# Shaping a minibinder for the copper chaperone PCu(A)C

A methionine on one strand of the bacterial copper chaperone PCu(A)C marks this site, lying close to two histidines and more methionines, with arginines around the rim. The structures and outcomes described here all came from computation, and none was measured.

Target sequence: MKRRWMMVLLAAALTGAAAQATAEQAPMGVSLERPWARASIGTSRPAAAYLTIINRGLEPARLVDITTPLAGRAEVHLTVKTDNVMRMEQVERLDVPPGGRVVFEPGGLHIMLLDLRQPLTKGGTLPLTLRFSGGGSIDASVPVFGPGARGPDR

Starting binder, 67 residues: MKSFEVELKITDDDIAILAKLKAKIGSKDEVLEAFINALTEQTDLSDGTIILIYDHFDEFLDNVEEQ

The predicted pose of the binder on its target:
């Protein structure tokens, strides 16, 4: 019972720190909260990931790139609805103001994962690297939920 | 900056497909997967459209229950 859990605990503690985007690798004062992803339907269709970027620092943080070994491309997109028309715009540079936060959520900002090299499956994890101007980066291990999920809680 | 316009329009025929799937399948995730598969067999869906369907799927299910 506890012996296997203790061995997993030691490994999980190390992976848990990585999954929380260890602050030592991040731009000063920048962290992630509530990362989650939707499972894909195969590899020919996109997947989506969501999170909150928090900047407790005194300088703006600018997200300039996202990569993952599981997809050929990862892009930030914003959905905007006007009347019955939805527009989706790629955001190439995303600024997080000092003391501010930026929320990715269904119907708003999302990380679109394209050209998947393997399916994202419910219960798995999605490794992401978020890169900021000035050279800082955050590595995250993003939990994958069902394609119909609206967050880790639902 | 790349931008594109996507109109997400679910027809009465699409709602009928969704109603049949919902009646046969007990899991929201499985119904969504089956719905996307059924739609893409008839029409190529863009990546953006697929994400919009994901984001609004609860709304589509509510429409089936009101029909």
């Amino acid at each position: 019972m506890k012996r296997r859990w203790m061995m997993v605990l030691l490994a999980a503690a190390l992976t848990g720190a990585a999954a929380q985007a260890t602050a030592e690798q991040a731009p000063m004062g920048v962290s992630l909260e509530r990362p989650w992803a939707r499972a894909s339907i195969g590899t020919s269709r996109p997947a989506a990931a969501y999170l909150t970027i928090i900047n407790r620092g005194l300088e703006p943080a600018r997200l300039v790139d996202i990569t993952t070994p599981l997809a050929g491309r990862a892009e930030v997109h914003l959905t905007v609805k006007t009347d019955n028309v939805m527009r989706m715009e790629q955001v190439e540079r995303l600024d997080v103001p000092p003391g501010g936060r930026v929320v990715f959520e269904p119907g708003g900002l999302h990380i679109m994962l394209l050209d998947l090299r393997q399916p994202l499956t419910k219960g798995g994890t999605l490794p992401l690297t978020l890169r900021f101007s000035g050279g800082g980066s955050i590595d995250a291990s993003v939990p994958v939920f069902g394609p119909g999920a609206r967050g880790p809680d639902r | 900056m790349k931008s594109f316009e996507v109109e997400l329009k679910i027809t009465d025929d699409d709602i009928a497909i969704l109603a049949k799937l919902k009646a046969k399948i007990g899991s929201k995730d499985e119904v969504l997967e089956a719905f996307i598969n059924a739609l893409t067999e008839q029409t190529d869906l863009s990546d953006g459209t697929i994400i919009l369907i994901y984001d609004h799927f609860d709304e589509f299910l509510d429409n089936v229950e009101e029909q």

The binder's N-terminal segment paired with the target strand carrying M86 and M88. Its helix 3 lay across target M88, H110 and R38, while helix 2 met the target loops bearing R45 and P147.

## Variant 1

E7->R changed a strand residue with no steady contact, and I51->D replaced a helix 3 side chain resting against target P46, M88 and H110. This variant was predicted to bind far more weakly than the starting design. No reliable pose emerged, plausibly because a carboxylate is costly to bury there, although R7 may have contributed.

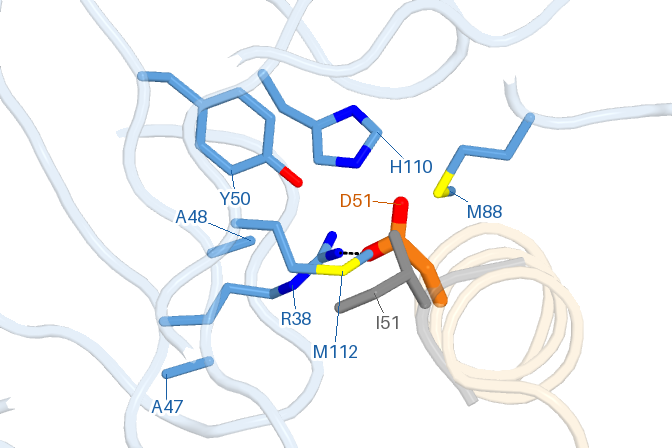
I51->D near target M88, H110 and M112, with the old side chain gray, the new one orange and target residues blue. Here and below, any dashes link polar atoms that lie close in one sampled model; the text follows the consensus of the predictions, so the two can differ.

## Variant 2

In helix 3, Y54->L altered a contact with target R38 and I41, and H56->Y one with target M86. Predicted binding came out stronger than for the start, and both mutations were kept. L54 retained R38, while Y56 reached target K81, M86 and G107, a broader footprint that may explain the gain. The strand also changed register, pairing binder V6 with target M88 instead of M86.

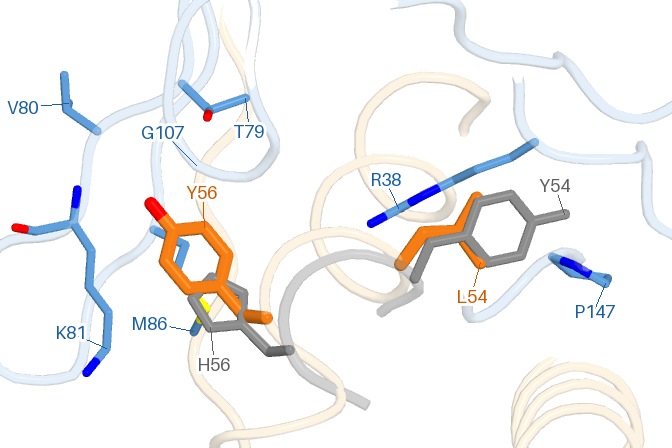
Y54->L and H56->Y with target R38, K81, M86 and G107.

## Variant 3

D55->N, Y56->L and E59->K all fell in helix 3. D55 had formed a salt bridge with target R38 and hydrogen bonds to Y50, T79 and G107; Y56 had covered target M86, and E59 had paired with target K81. The modelled outcome was a large loss, with no dependable pose. Removing both acids probably suited this basic rim poorly.

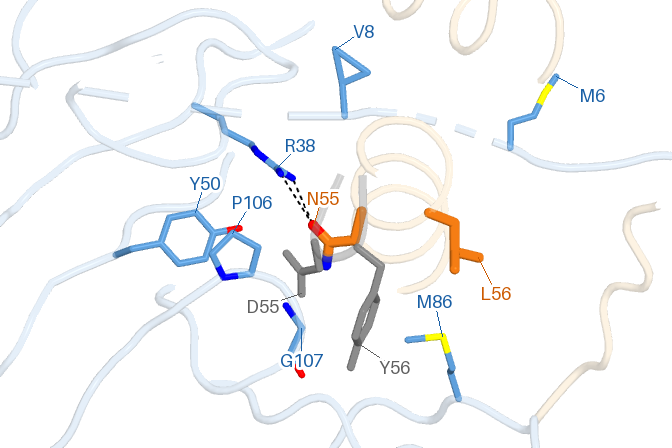
D55->N and Y56->L with target R38, Y50, M86 and G107.

## Variant 4

K28->N, I36->T and E59->M changed, respectively, a hydrogen bond partner of target G148, a glancing contact with I41 and R45, and the partner of K81. Carrying them, the binder was expected to bind far worse than the best design so far. It could not be placed reliably, perhaps because polar anchors on both helices went together.

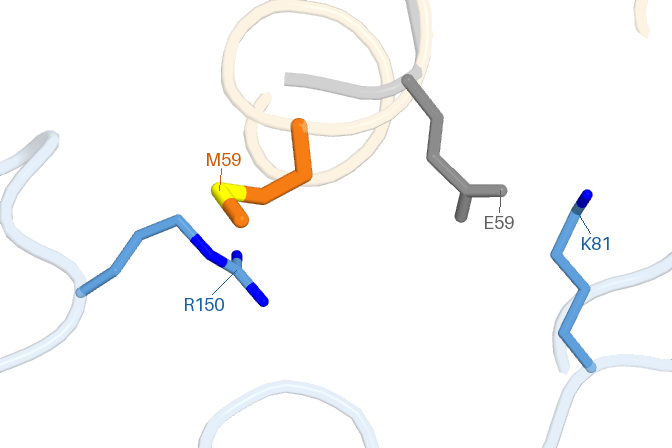
E59->M laid onto the earlier pose, near target K81 and R150.

## Variant 5

F4->L and E33->F changed residues lying against target M88 and I41, respectively, while E59->D shortened the acid facing target K81. The prediction was a much worse binder. With no settled pose to inspect, the cause remained unclear.

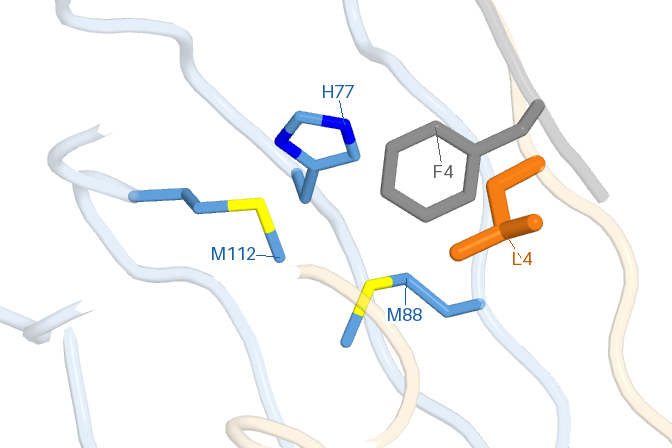
F4->L laid onto the earlier pose, beside target H77, M88 and M112.

## Variant 6

K2->N changed a loop residue without a steady partner, and V6->A trimmed a strand residue whose backbone bonded to target M88. This variant was predicted to bind more strongly, and both mutations were carried forward. N2 remained free and A6 kept the same bond, so the contacts did not explain the gain.

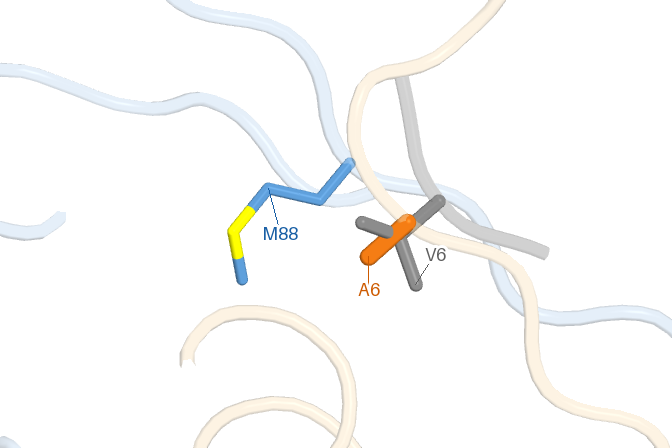
V6->A beside target M88.

## Variant 7

A6->M enlarged the residue paired with target M88, and I10->M replaced one that grazed target N84 and M86. Computed binding came out weaker than for the best design so far. Binder M6 paired with target M86, restoring the starting register, and binder E7 lost its salt bridge to target R87. The bulkier side chain may have encouraged that slip.

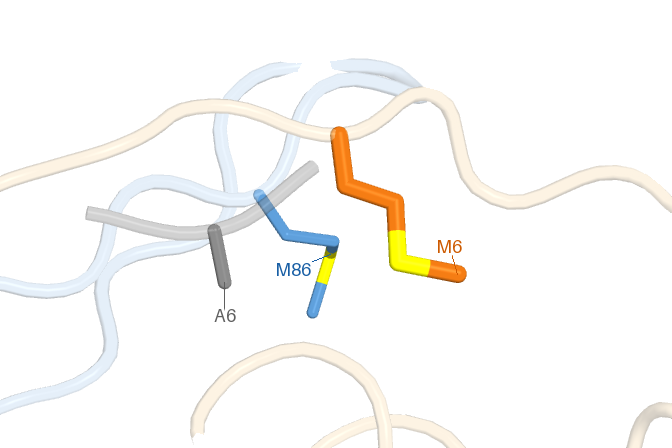
A6->M beside target M86, with the old binder laid onto the new pose.

## Variant 8

L8->V shortened a strand residue lying along target M86, and L32->K put a charge where helix 2 met target P147. The predicted effect on engagement was a large loss. V8 kept its contacts, but K32 bonded to target G148, which binder K28 released. Losing the nonpolar cover on the proline plausibly disturbed this edge, though neither mutation was tested alone.

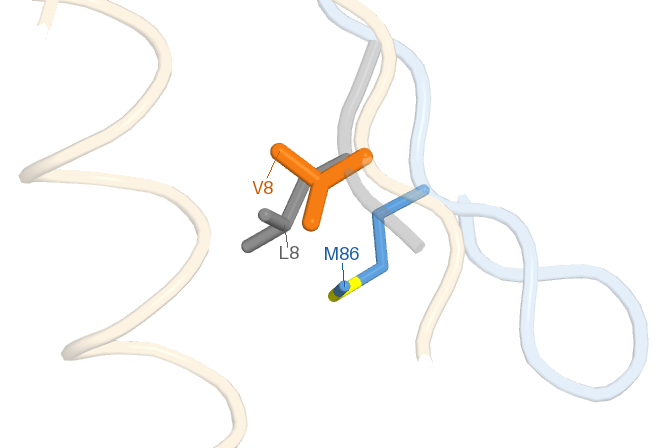
L8->V against target M86.

## Variant 9

E5->I replaced a strand acid that hydrogen-bonded to target H77 but sat near E75; Y56->L and E59->Y changed the residues engaging target K81. The binder carrying them was modelled as binding far worse, and its pose shifted. I5 lay against target H77 and M88, L56 kept only M86, and Y59 moved to P106 and G107. The new packing apparently could not compensate for releasing K81 and the H77 bond.

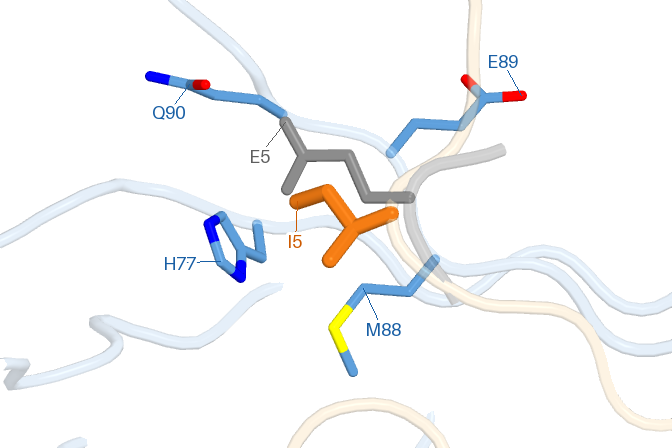
E5->I with target H77, M88, E89 and Q90.

## Variant 10

L52->R charged a helix 3 position nestled against target T79, M86, R87 and M88, while D55->I and E59->R removed the acids facing target R38 and K81. The calculation gave a far worse binder with no credible pose. An arginine among methionines and added positive charge near a basic rim were both likely liabilities.

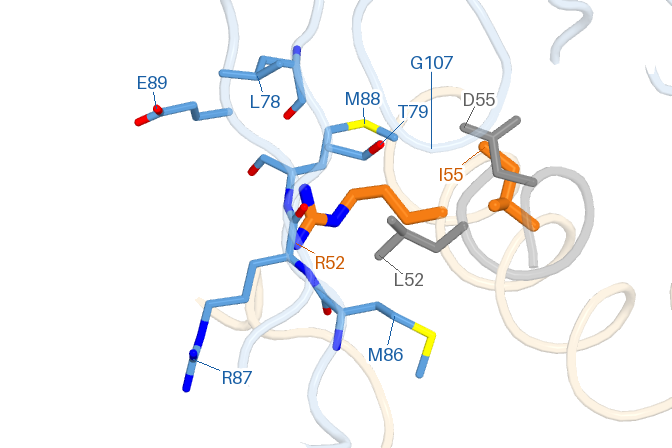
D55->I and L52->R laid onto the earlier pose, with target T79, M86, M88 and G107.

## Variant 11

A6->V restored valine opposite target M88, I10->V shortened a marginal contact with N84 and M86, and Y56->V removed the ring spanning K81, M86 and G107. This variant was expected to bind far more weakly. V56 reached only target M86, and the strand reverted to its starting register. Since V6 had allowed the newer register in variant 2, valine there was probably not the whole cause.

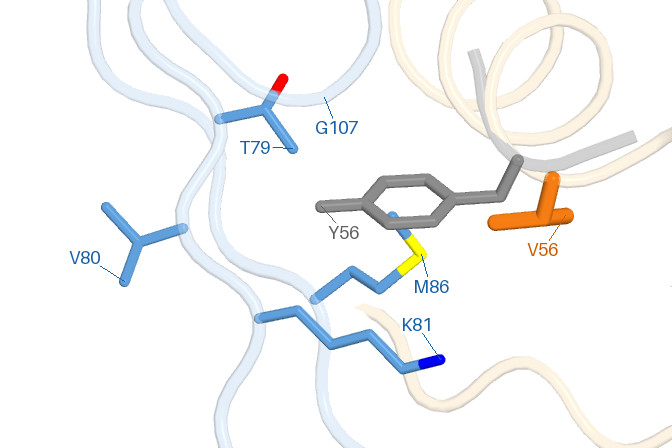
Y56->V with target K81, M86 and G107.

## Variant 12

L8->Y enlarged the residue along target M86, T40->D changed one that brushed R45, and D55->E lengthened the acid bonded to R38, Y50 and G107. Predicted binding came out stronger, and all three were kept. Y8 retained M86, and D40 formed a salt bridge with target R45. E55 gave up R38 but hydrogen-bonded to target Y50, T79, H110 and the G107 backbone. The new ion pair and the longer reach may both have helped.

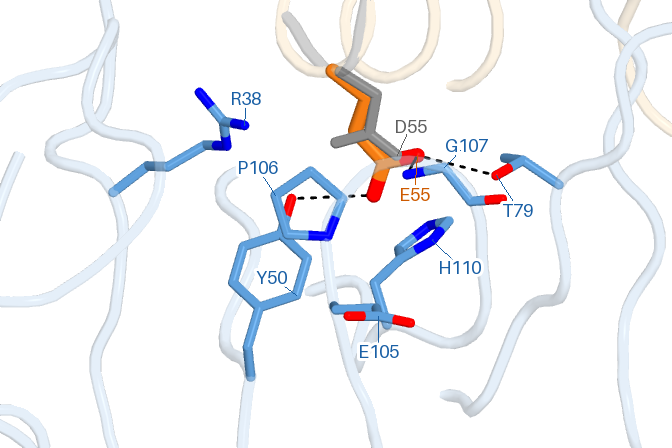
D55->E with target R38, Y50, T79, G107 and H110.

## Variant 13

E5->G removed the side chain bonded to target H77, and D58->Q neutralized the helix 3 partner of target R150. The computed outcome was a large loss against the best design so far. G5 kept its backbone pairing, and Q58 touched target G148 and R150 without a salt bridge. A floppier strand and the missing ion pair were both plausible causes.

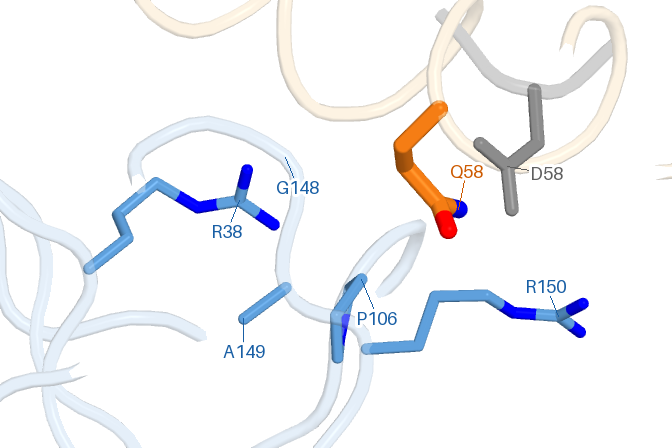
D58->Q near target G148 and R150.

## Variant 14

E5->D shortened the partner of target H77, D47->K reversed a charge beside target P46 and L114, and I53->L changed a helix 3 residue with no steady contact. The binder was predicted to bind about as well as the best design so far, which stayed in place. D5 moved to target E89 and Q90, K47 paired with target D115, and L53 grazed M86. Binder E55 lost its bond to H110, so gains and losses may have cancelled.

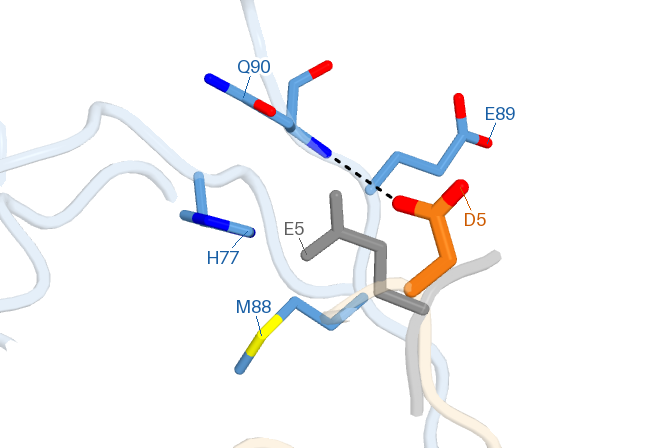
E5->D with target H77, E89 and Q90.

## Variant 15

K9->H changed a loop residue against target N84 and V85, L52->E put an acid against M86 and M88, and L54->A trimmed the contact with R38. The prediction was a far worse binder, lacking a reliable pose. As with R52, burying a charge among the methionines seemed the likeliest problem, though it was not isolated.

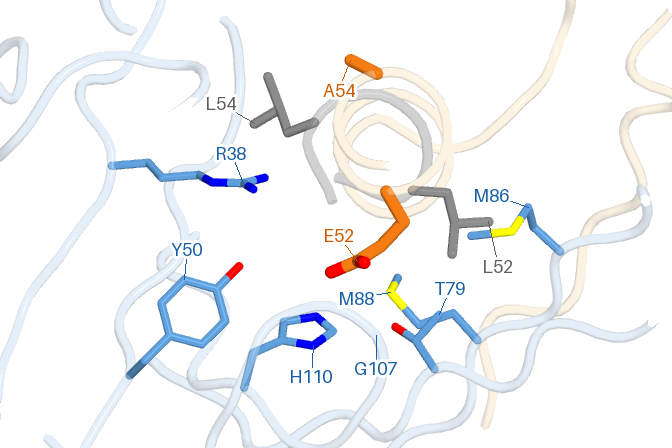
L52->E and L54->A with target R38, T79, M86 and M88.

## Variant 16

K9->E reversed the charge beside target N84 and V85, D40->E lengthened the partner of R45, and L54->K changed the residue against R38. This variant was expected to bind more weakly and was not kept. Those contacts persisted, and K54 added target P147 and the A39 backbone. Repulsion between K54 and target R38 was possible, but the contacts gave no clear explanation.

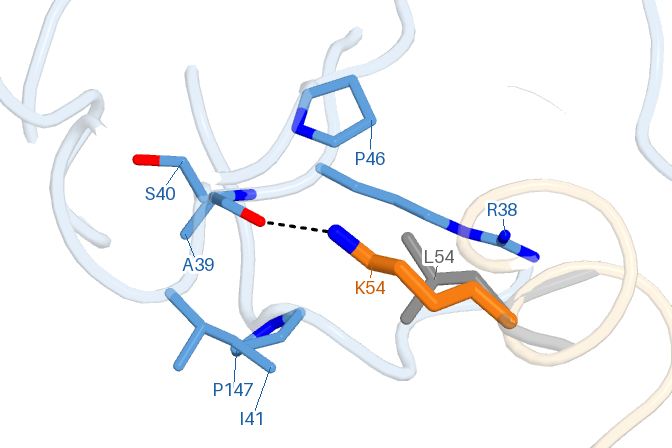
L54->K with target R38, A39 and P147.

## The final design and what the target favors

Variant 12 was the best overall, with a confidently modelled interface and far better predicted binding than the start. It carried K2->N, V6->A, L8->Y, T40->D, Y54->L, D55->E and H56->Y.

Final sequence: MNSFEAEYKITDDDIAILAKLKAKIGSKDEVLEAFINALDEQTDLSDGTIILILEYFDEFLDNVEEQ

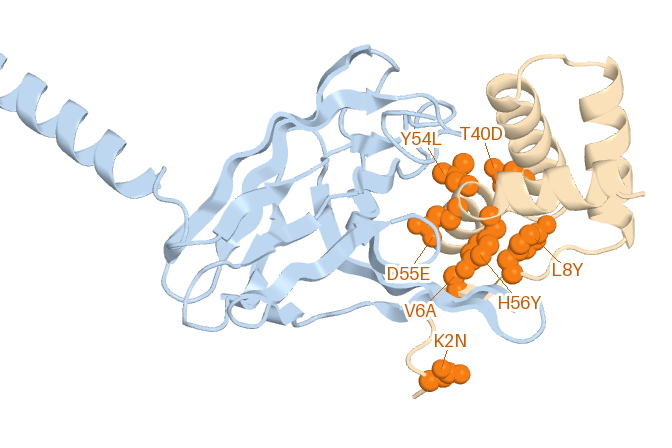
The final complex, with the target pale blue, the binder pale orange and side chains that differ from the start as orange spheres.

Because mutations always came in groups, preferences at single positions remain inferences. The predictions favored a nonpolar center on helix 3, with binder I51 and L52 against the target methionines and tyrosine at 56 spanning target K81, M86 and G107. Around it they favored acids: binder E55 reaching target Y50, T79 and H110, and binder D40, D58 and E59 facing target R45, R150 and K81, respectively. At the flanks, they favored a strand pairing binder A6 and Y8 with target M88 and M86, and binder L32 covering target P147.

The changes to avoid, on these predictions, were charges at binder positions 32, 51 and 52, smaller aliphatic residues at 56, loss of the acids at 55 and 58, replacement of E59, and glycine at 5 or a bulky side chain at 6 in the pairing strand.